# Walking an antibody across a helix and a strand of a bacterial monooxygenase

The binder covers a patch where a helix, a short loop and a neighboring strand of the target lie side by side. The target is an antibiotic biosynthesis monooxygenase from bacteria, and the binder is an antibody Fv with a heavy and a light chain.

Target sequence: MYGLIAKLTAVPNKREELIKILEEGTKNMPGCRSYILAKDAADENVVWVTEIWDRAESHDASLSLATVKDSVARAKPLIAGFEKVAVTNPVGGVGFPSAS

Starting binder, heavy and light chains: VH: QVQLVQSGSEVKKPGASVKVSCKASGYTFTDYLISWVRQAPGQGLEWMGWIKASDGKTKYGNNLQGRVTVTTDTSTATAYMEVRSLTSDDTAVYYCARQKYGLFEDKRQVWGQGTLVTVSS VL: DVVMTQSPLSLPVTLGQPASISCRSSQSSLNLDDLAFVNWFQQRPGQSPRRLIYKDSDRASGVPDRFSGSGSGTTFTLKISRVEAEDVGIYYCMQRSEDTSTFGQGTKVEIK

Predicted complex (target, then binder):
Amino acid sequence: MYGLIAKLTAVPNKREELIKILEEGTKNMPGCRSYILAKDAADENVVWVTEIWDRAESHDASLSLATVKDSVARAKPLIAGFEKVAVTNPVGGVGFPSAS
Amino acid sequence: QVQLVQSGSEVKKPGASVKVSCKASGYTFTDYLISWVRQAPGQGLEWMGWIKASDGKTKYGNNLQGRVTVTTDTSTATAYMEVRSLTSDDTAVYYCARQKYGLFEDKRQVWGQGTLVTVSS
Amino acid sequence: DVVMTQSPLSLPVTLGQPASISCRSSQSSLNLDDLAFVNWFQQRPGQSPRRLIYKDSDRASGVPDRFSGSGSGTTFTLKISRVEAEDVGIYYCMQRSEDTSTFGQGTKVEIK
Repeated sequence: MYGLIAKLTAVPNKREELIKILEEGTKNMPGCRSYILAKDAADENVVWVTEIWDRAESHDASLSLATVKDSVARAKPLIAGFEKVAVTNPVGGVGFPSAS
Repeated sequence: QVQLVQSGSEVKKPGASVKVSCKASGYTFTDYLISWVRQAPGQGLEWMGWIKASDGKTKYGNNLQGRVTVTTDTSTATAYMEVRSLTSDDTAVYYCARQKYGLFEDKRQVWGQGTLVTVSS
Repeated sequence: DVVMTQSPLSLPVTLGQPASISCRSSQSSLNLDDLAFVNWFQQRPGQSPRRLIYKDSDRASGVPDRFSGSGSGTTFTLKISRVEAEDVGIYYCMQRSEDTSTFGQGTKVEIK
């Protein structure tokens, strides 16, 4: 499996709108096993994104989805910063998505 | 006042190395990247790489074939860029520039004054 | 590797008239996990580069409002609403991701 951990920083007062846009645009992505958005507990502008994909190729293919393109285009003006914190190979744990 | 001051011009022979310094002042050096850009005479801008001053992490452009090393000395707030195995194609003005990391941008970008490196036999 | 292609490479302009430069990226800037933004730079004759636009459309500090940037995906445009004599020079687009940056080949703007 292919995993990704990213840190998004929203423009001030736009974190809730950013989360809403990303939730809408990522609902139906083939090969996506998990896509979790979390508010940072200390920084009111920071959103954490944790992704698990069956394969890296499925992640790359999602970039061509019209819904994903539209959502990212709407999100970009609300983003002050971005860091790809880690690329991982998820192996298990409680809540680990099945290979279906 | 935020400044980047680079070392003076250099003349080198093919096969030598050059190391350009970039001294930062007026800000917290470890909060930023230092990016390096070069421009051959009559040519466009070419991104060479960056270094994260806080931990020394680097990224490089592909077109320099591993011949470039960037470093920092946080005690003097100075970044360095070295090009090894010089050829005449490396004749250029070399710039350092301050850059926020994590895709942050501010409204002001600060560049060094440029360092001319001439490679001739 | 990202390739940035500018058009035109040479742009003769008339003072007081609008001008437009386009830049096409070989890689989409709409990928959230490889997010990228386009910057625009001006280089006047004999000077260091100066950033005009960042984050696709935000004007840098001290840049006149006659300069604007727009675009999304793979195609980006720098516009000068009314060209002035001081606008002569070479203009570069640059796509910046977290890890790398790539310049276009430049567009020479000159008064005809």

Antibody residues are numbered straight along each chain as shown. The target's helix contributes V68, V72, A73 and K76, the loop contributes I79, and the strand runs from A80 to K84. Nearby lie L4, E51, H59 and L63. The patch is therefore mixed: greasy side chains, two lysines (K76 and K84) and two acids (E51 and E83).

The first light-chain loop, residues 29 to 37, lies mostly along the helix. Light D56, in the second loop, forms a salt bridge with target K76, and light E98, in the third, reaches E83 and K84. The third heavy-chain loop meets the strand, where heavy G102 pairs backbone to backbone with target F82.

Structures and outcomes here are all computed; no experiment has checked any of these effects. Each mutant is compared with the best design so far.

## 1. Light N31→I

Scored light N31→I. Predicted verdict: a gain, so I31 is carried forward. This first-loop residue touches target L63 both before and after the substitution. Isoleucine probably suits that greasy neighbor better than polar asparagine does. Around it, light L30 gains contact with K76, and light L32 with V68 and V72, while light D33 loses its packing against H59 and light L35 its contact with F82.

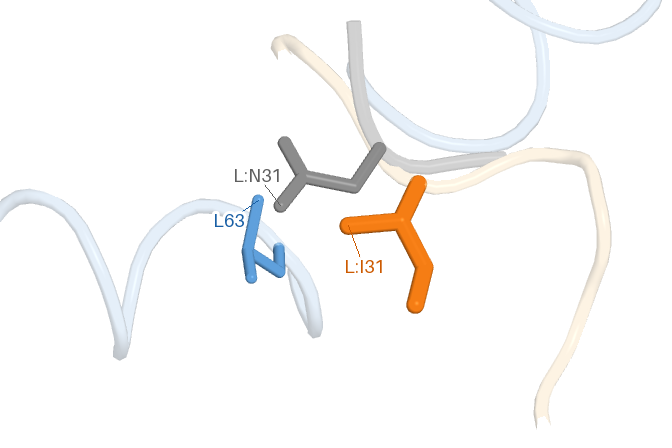
Light N31→I in close-up, with the old side chain gray, the new one orange and target residue L63 blue. Dashes in these pictures mark polar contacts in a single prediction; some don't hold up in repeat predictions, and the text doesn't count them.

## 2. Light S29→I

Status of light S29→I: predicted affinity is diminished versus the best design so far, which keeps S29. At the start of the first loop, the serine hydrogen-bonds to target K76. Isoleucine finds no lasting partner on the target, and the modelled pose shifts. The likely reason is simple: its side chain cannot hydrogen-bond. Light L30 also loses A73 and K76, though light L35 regains F82.

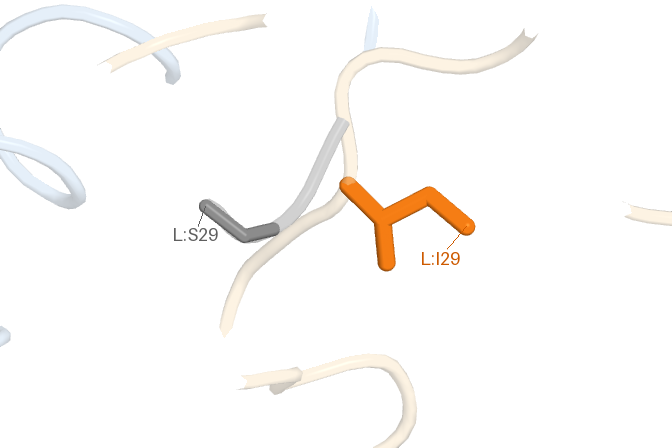
Light S29→I, with the old binder laid onto the new pose; no target residue is close enough to be drawn.

## 3. Light L32→I

Light L32→I is predicted to weaken binding, and L32 stays. In the middle of the first loop, the leucine rests against target V68 and V72; isoleucine keeps only V72. The two side chains are equally greasy and equal in size, so the difference may lie in shape. Elsewhere, light D33 regains contact with H59, but light E98 no longer packs against K84.

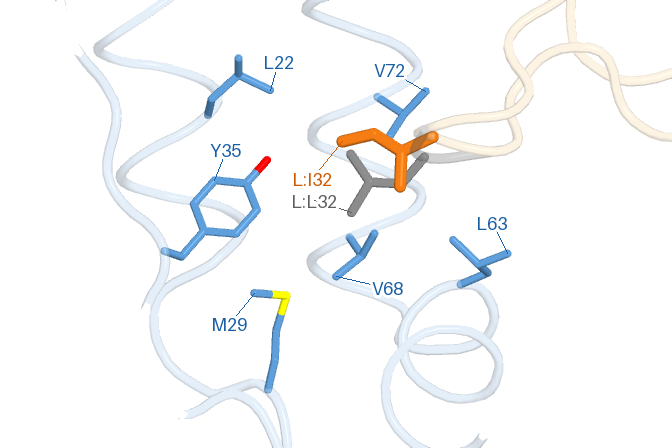
Light L32→I beside target residues L22, M29, Y35, L63, V68 and V72.

## 4. Heavy G102→Y

In the heavy G102→Y mutant, recognition of the target is predicted to be far poorer than in the best design so far, so G102 remains. This glycine sits in the third heavy loop, its backbone hydrogen-bonded to the backbone of target F82. With tyrosine the model settles on no reliable placement, so new contacts cannot be read. Glycine has no side chain, and a bulky ring may simply not fit here.

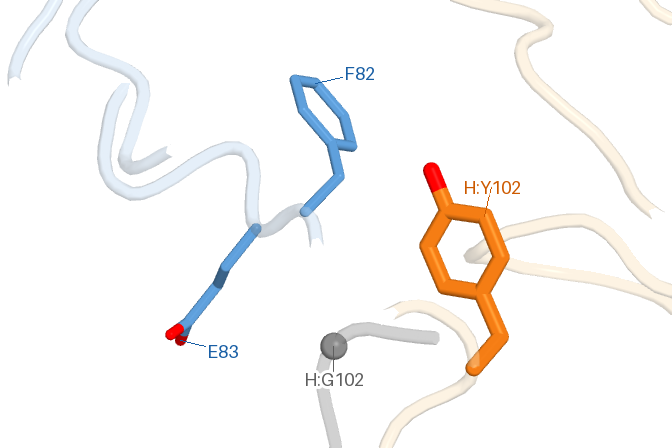
Heavy G102→Y laid onto the earlier design's pose, with target residues F82 and E83.

## 5. Heavy G102→N

Scored heavy G102→N. Predicted verdict: a large loss, and the glycine is kept again. Asparagine is much smaller than tyrosine, yet the backbone bond to target F82 disappears, nothing stable replaces it, and the pose shifts. Heavy L103 lets go of F82, while heavy F104 trades T9 for I79 and F82. Even a modest side chain seems to disturb this close backbone pairing.

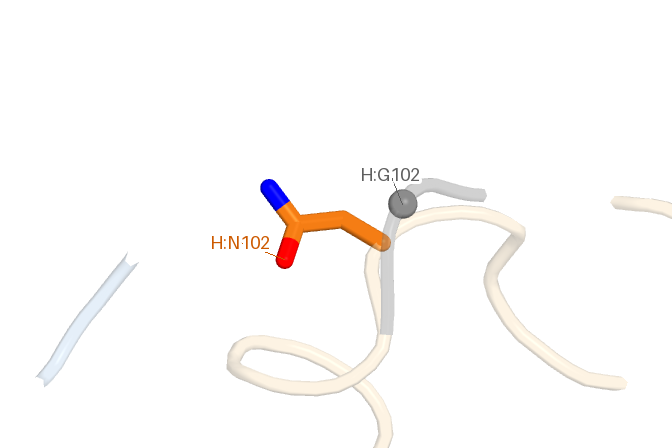
Heavy G102→N, with the old binder laid onto the new pose; no target residue is close enough to be drawn.

## 6. Light D33→Y

Status of light D33→Y: predicted affinity is diminished versus the best design so far, and D33 stays. The aspartate, in the first light loop, touches target L4 and hydrogen-bonds to H59, although it sits near the like-charged E51. Tyrosine makes more contacts of its own, with L4, H59, F82 and K84. Its neighbors pay, however: light L32 loses V68 and V72, and light E98 loses its packing on K84. The larger ring may crowd the loop.

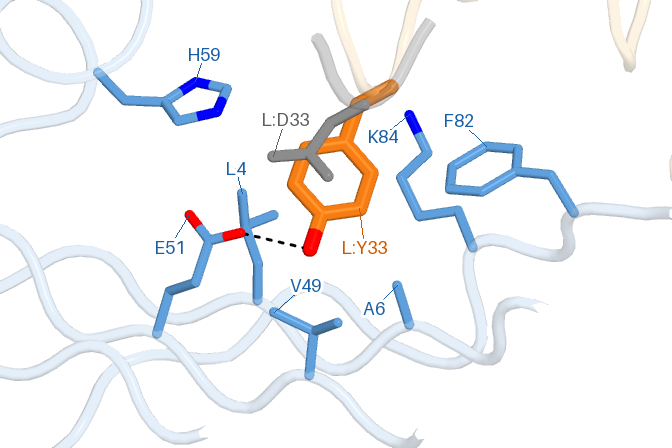
Light D33→Y beside target residues L4, A6, V49, E51, H59, F82 and K84.

## 7. Light L32→A + light F37→W

Light L32→A + light F37→W is predicted to weaken binding, so neither substitution is kept. Alanine at 32 replaces leucine's contacts with target V68 and V72 by slight touches on H59, L63 and V72, as expected of a smaller side chain. Tryptophan at 37 still lies against K76, as phenylalanine does. In the heavy chain, the backbone bond to F82 passes from G102 to L103. Because the two changes come together, the loss cannot be assigned to either.

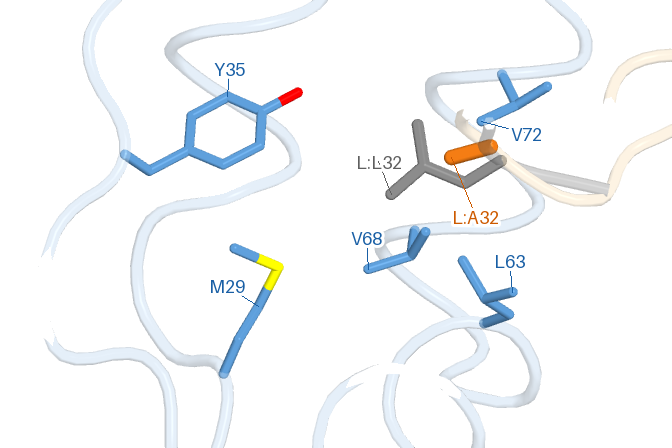
Light L32→A beside target residues M29, Y35, L63, V68 and V72.

## 8. Light D56→N

In the light D56→N mutant, recognition of the target is predicted to be far poorer than in the best design so far, and D56 is retained. In the second light loop, this aspartate forms a salt bridge with target K76. Asparagine is nearly the same size but uncharged, so the lost charge is the likeliest cause. The model gives no trustworthy pose for the mutant, which leaves its new contacts unknown.

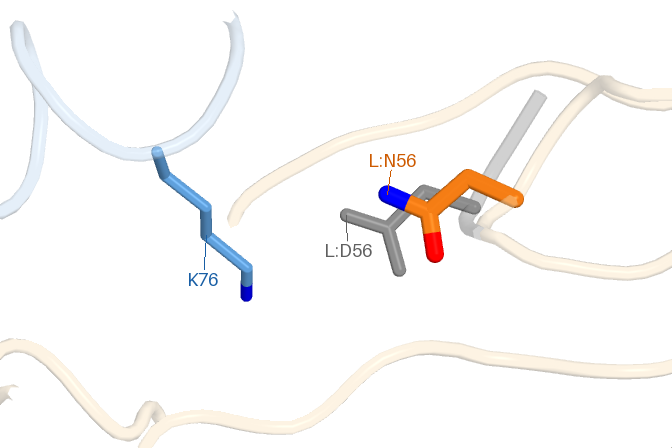
Light D56→N beside target residue K76.

## 9. Light L35→A

Scored light L35→A. Predicted verdict: a large loss, so L35 stays. Toward the end of the first light loop, the leucine presses against target I79. Alanine touches F82 instead and gives up I79, probably because it is too short to fill the same space. The disturbance spreads along the loop: light L30 loses A73 and K76, and light I31 loses L63.

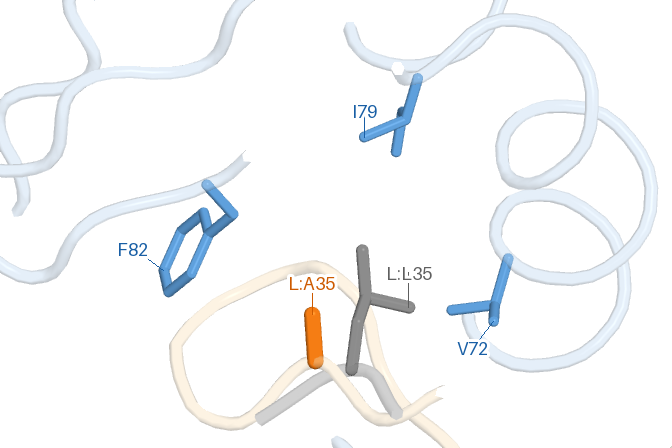
Light L35→A beside target residues V72, I79 and F82.

## 10. Light L30→Y

Status of light L30→Y: predicted affinity is diminished versus the best design so far, which holds on to L30. The leucine lies over target V72, A73 and K76 on the helix; tyrosine keeps no lasting contact there. Light L32 loses V68 and V72 as well, and light E98 loses K84. New contacts from heavy Y101 to E83 and light L35 to F82 do not make up for this. Tyrosine's bulk may be what the helix side cannot take.

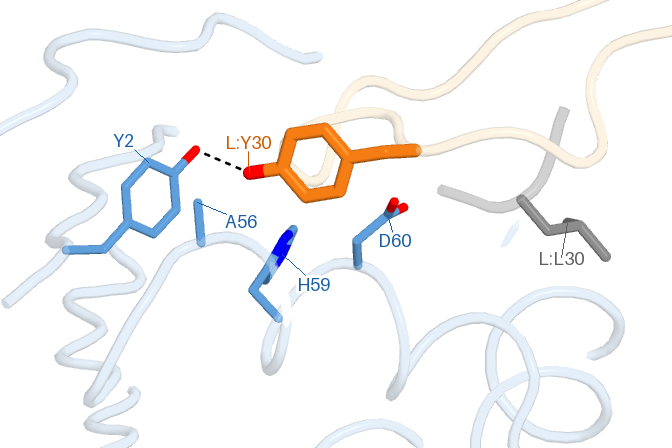
Light L30→Y, with the old binder laid onto the new pose, and target residues Y2, A56, H59 and D60.

## 11. Light D33→S

Light D33→S is predicted to weaken binding, and D33 is kept. Serine preserves the hydrogen bond to target H59 and removes the like charge near E51, which might sound like an improvement. But it loses contact with L4, plausibly because it is smaller, and light L32 loses V68 and V72. Light L30 gains K69 and light L35 gains F82. The bond to H59 is evidently not enough by itself in the model.

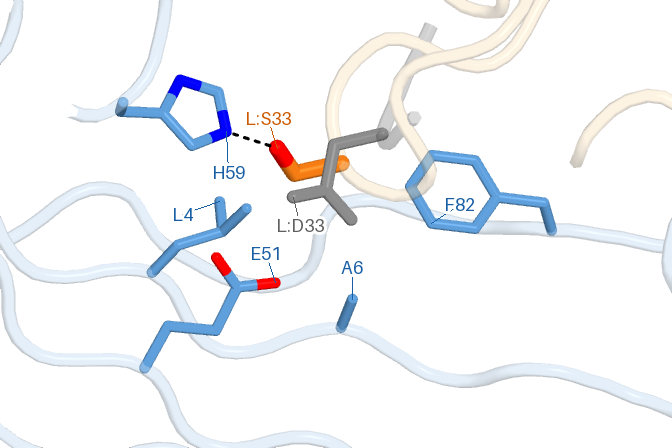
Light D33→S beside target residues L4, A6, E51, H59 and F82.

## 12. Light L30→D

In the light L30→D mutant, recognition of the target is predicted to be improved over the best design so far, and D30 is carried forward. Aspartate gives up leucine's contact with target V72 but keeps A73, and it forms a salt bridge with K76. Opposite charges offer a sensible explanation: a lysine is a better partner for an acid than for a greasy side chain. Light L35 also regains F82.

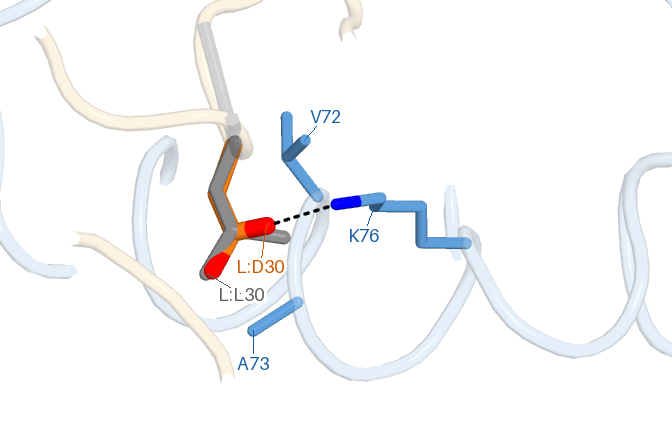
Light L30→D beside target residues V72, A73 and K76.

## 13. Light L32→P + light D34→T

Scored light L32→P + light D34→T. Predicted verdict: a large loss, so L32 and D34 both stay. Proline at 32 keeps target V68 and V72 and even adds L63. Threonine at 34 loses the aspartate's slight touch on K84, and light D33 loses L4. These modest changes do not explain so large a drop. Proline's stiff backbone may strain the loop, but the paired substitutions cannot be separated.

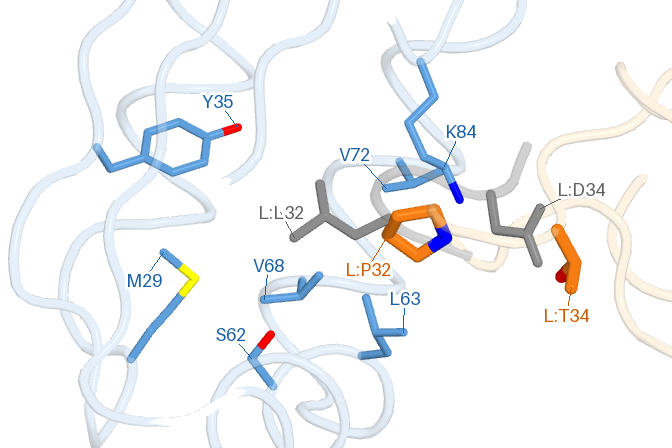
Light L32→P and light D34→T beside target residues M29, Y35, S62, L63, V68, V72 and K84.

## 14. Heavy L103→D + light L35→I

Status of heavy L103→D + light L35→I: predicted affinity is improved over the best design so far, and both substitutions are carried forward. Heavy L103 leaves target F82, and D103 only grazes A80 and G81. Next to it, heavy F104 loses T9 but gains a backbone bond to A80, which heavy E105 now touches too. Light I35 keeps leucine's contacts with I79 and F82, as a side chain of equal size and greasiness might. Which change brings the gain, or whether both do, remains open.

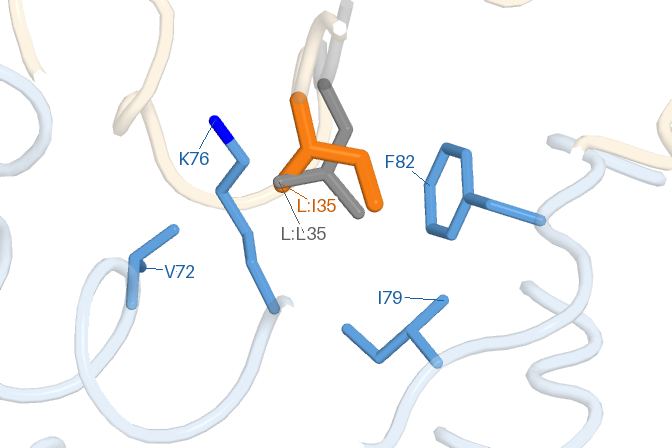
Light L35→I beside target residues V72, K76, I79 and F82.

## 15. Heavy G102→R

Heavy G102→R is predicted to weaken binding, and G102 stays. Arginine gains a salt bridge with target E83, the expected attraction of opposite charges, but the backbone bond to F82 is gone. The new bridge does not appear to repay that loss. With tyrosine, asparagine and arginine all tried here, glycine remains the preferred residue.

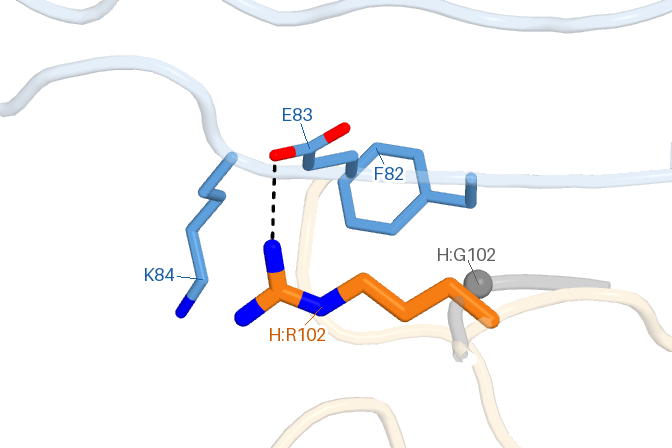
Heavy G102→R beside target residues F82, E83 and K84.

## 16. Light D33→H

In the light D33→H mutant, recognition of the target is predicted to be far poorer than in the best design so far, so D33 remains. Histidine hydrogen-bonds to both target E51 and H59 and stays against F82, but it loses L4. Light I35 moves off I79 and F82 to V72, while light L32 gains L63 and light E98 gains F82. The larger ring may push its neighbors out of place.

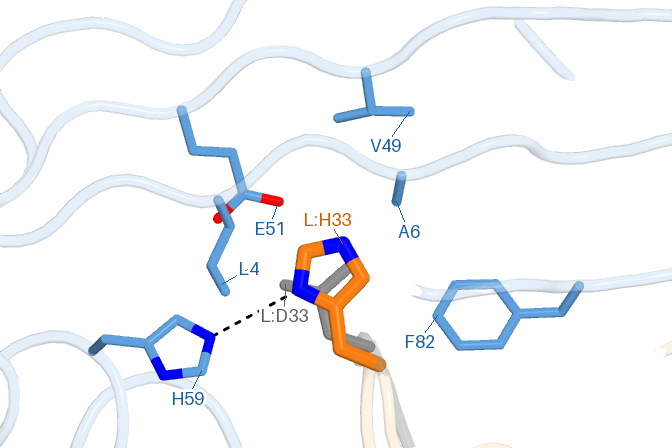
Light D33→H beside target residues L4, A6, V49, E51, H59 and F82.

## 17. Light D33→Y

Scored light D33→Y, now with D30, I35 and heavy D103 in place. Predicted verdict: a large loss, and D33 is kept. Tyrosine touches target L4, A6, E51, H59, F82 and K84 and hydrogen-bonds to E51. Even so, light I35 again exchanges I79 and F82 for V72. Crowding by the ring is a fair guess, and the lesson is that one residue's many contacts can cost a neighbor its own.

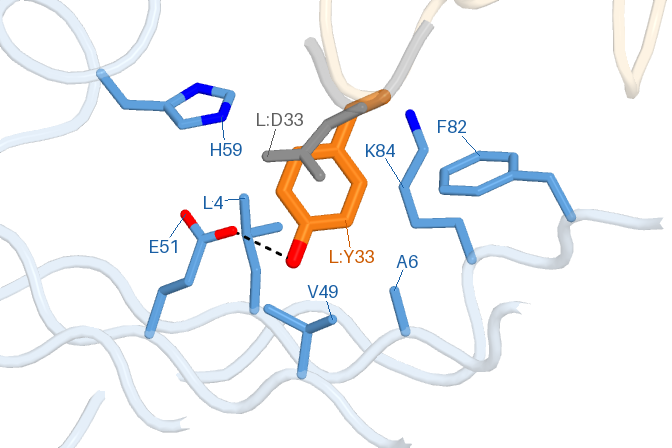
Light D33→Y beside target residues L4, A6, V49, E51, H59, F82 and K84.

## The final design

The overall best is the mutant from trial 14, which combines light N31→I, L30→D and L35→I with heavy L103→D. It is predicted to be far better than the starting design, and its modelled interface is confident.

Final binder, heavy and light chains: VH: QVQLVQSGSEVKKPGASVKVSCKASGYTFTDYLISWVRQAPGQGLEWMGWIKASDGKTKYGNNLQGRVTVTTDTSTATAYMEVRSLTSDDTAVYYCARQKYGDFEDKRQVWGQGTLVTVSS VL: DVVMTQSPLSLPVTLGQPASISCRSSQSSDILDDIAFVNWFQQRPGQSPRRLIYKDSDRASGVPDRFSGSGSGTTFTLKISRVEAEDVGIYYCMQRSEDTSTFGQGTKVEIK

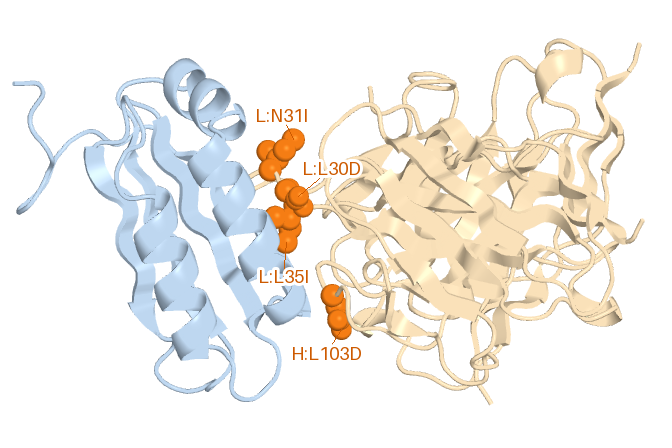
The whole final complex, with the target pale blue, the binder pale orange and the side chains that differ from the start shown as orange spheres.

## What this target wants from a binder

The predictions favor acids around target K76. Light D56 and D30 both form salt bridges with it, and losing the charge at 56 is costly. Light S29 adds a hydrogen bond that isoleucine cannot replace.

Between these polar contacts, the predictions favor greasy side chains of middling size. Light I31 meets L63, L32 meets V68 and V72, and residue 35 meets I79 and F82. Leucine is the best residue tried at 32, though two of its three replacements came with a second change. At 35, alanine is too small; isoleucine is acceptable, but its own effect is untested.

Light D33 is best left alone. Serine, histidine and tyrosine all do worse, even when they keep the bond to H59 or gain one to E51. On the heavy chain, G102 should stay glycine so that its backbone can pair with F82. Aspartate at heavy 103 belongs to an improved design, but its share of the gain is unknown.

What to avoid, then, is a side chain at heavy 102, tyrosine at light 30 or 33, and any trade of the charge at light 56 for a neutral look-alike. Above all, a new contact should be judged together with what its neighbors lose.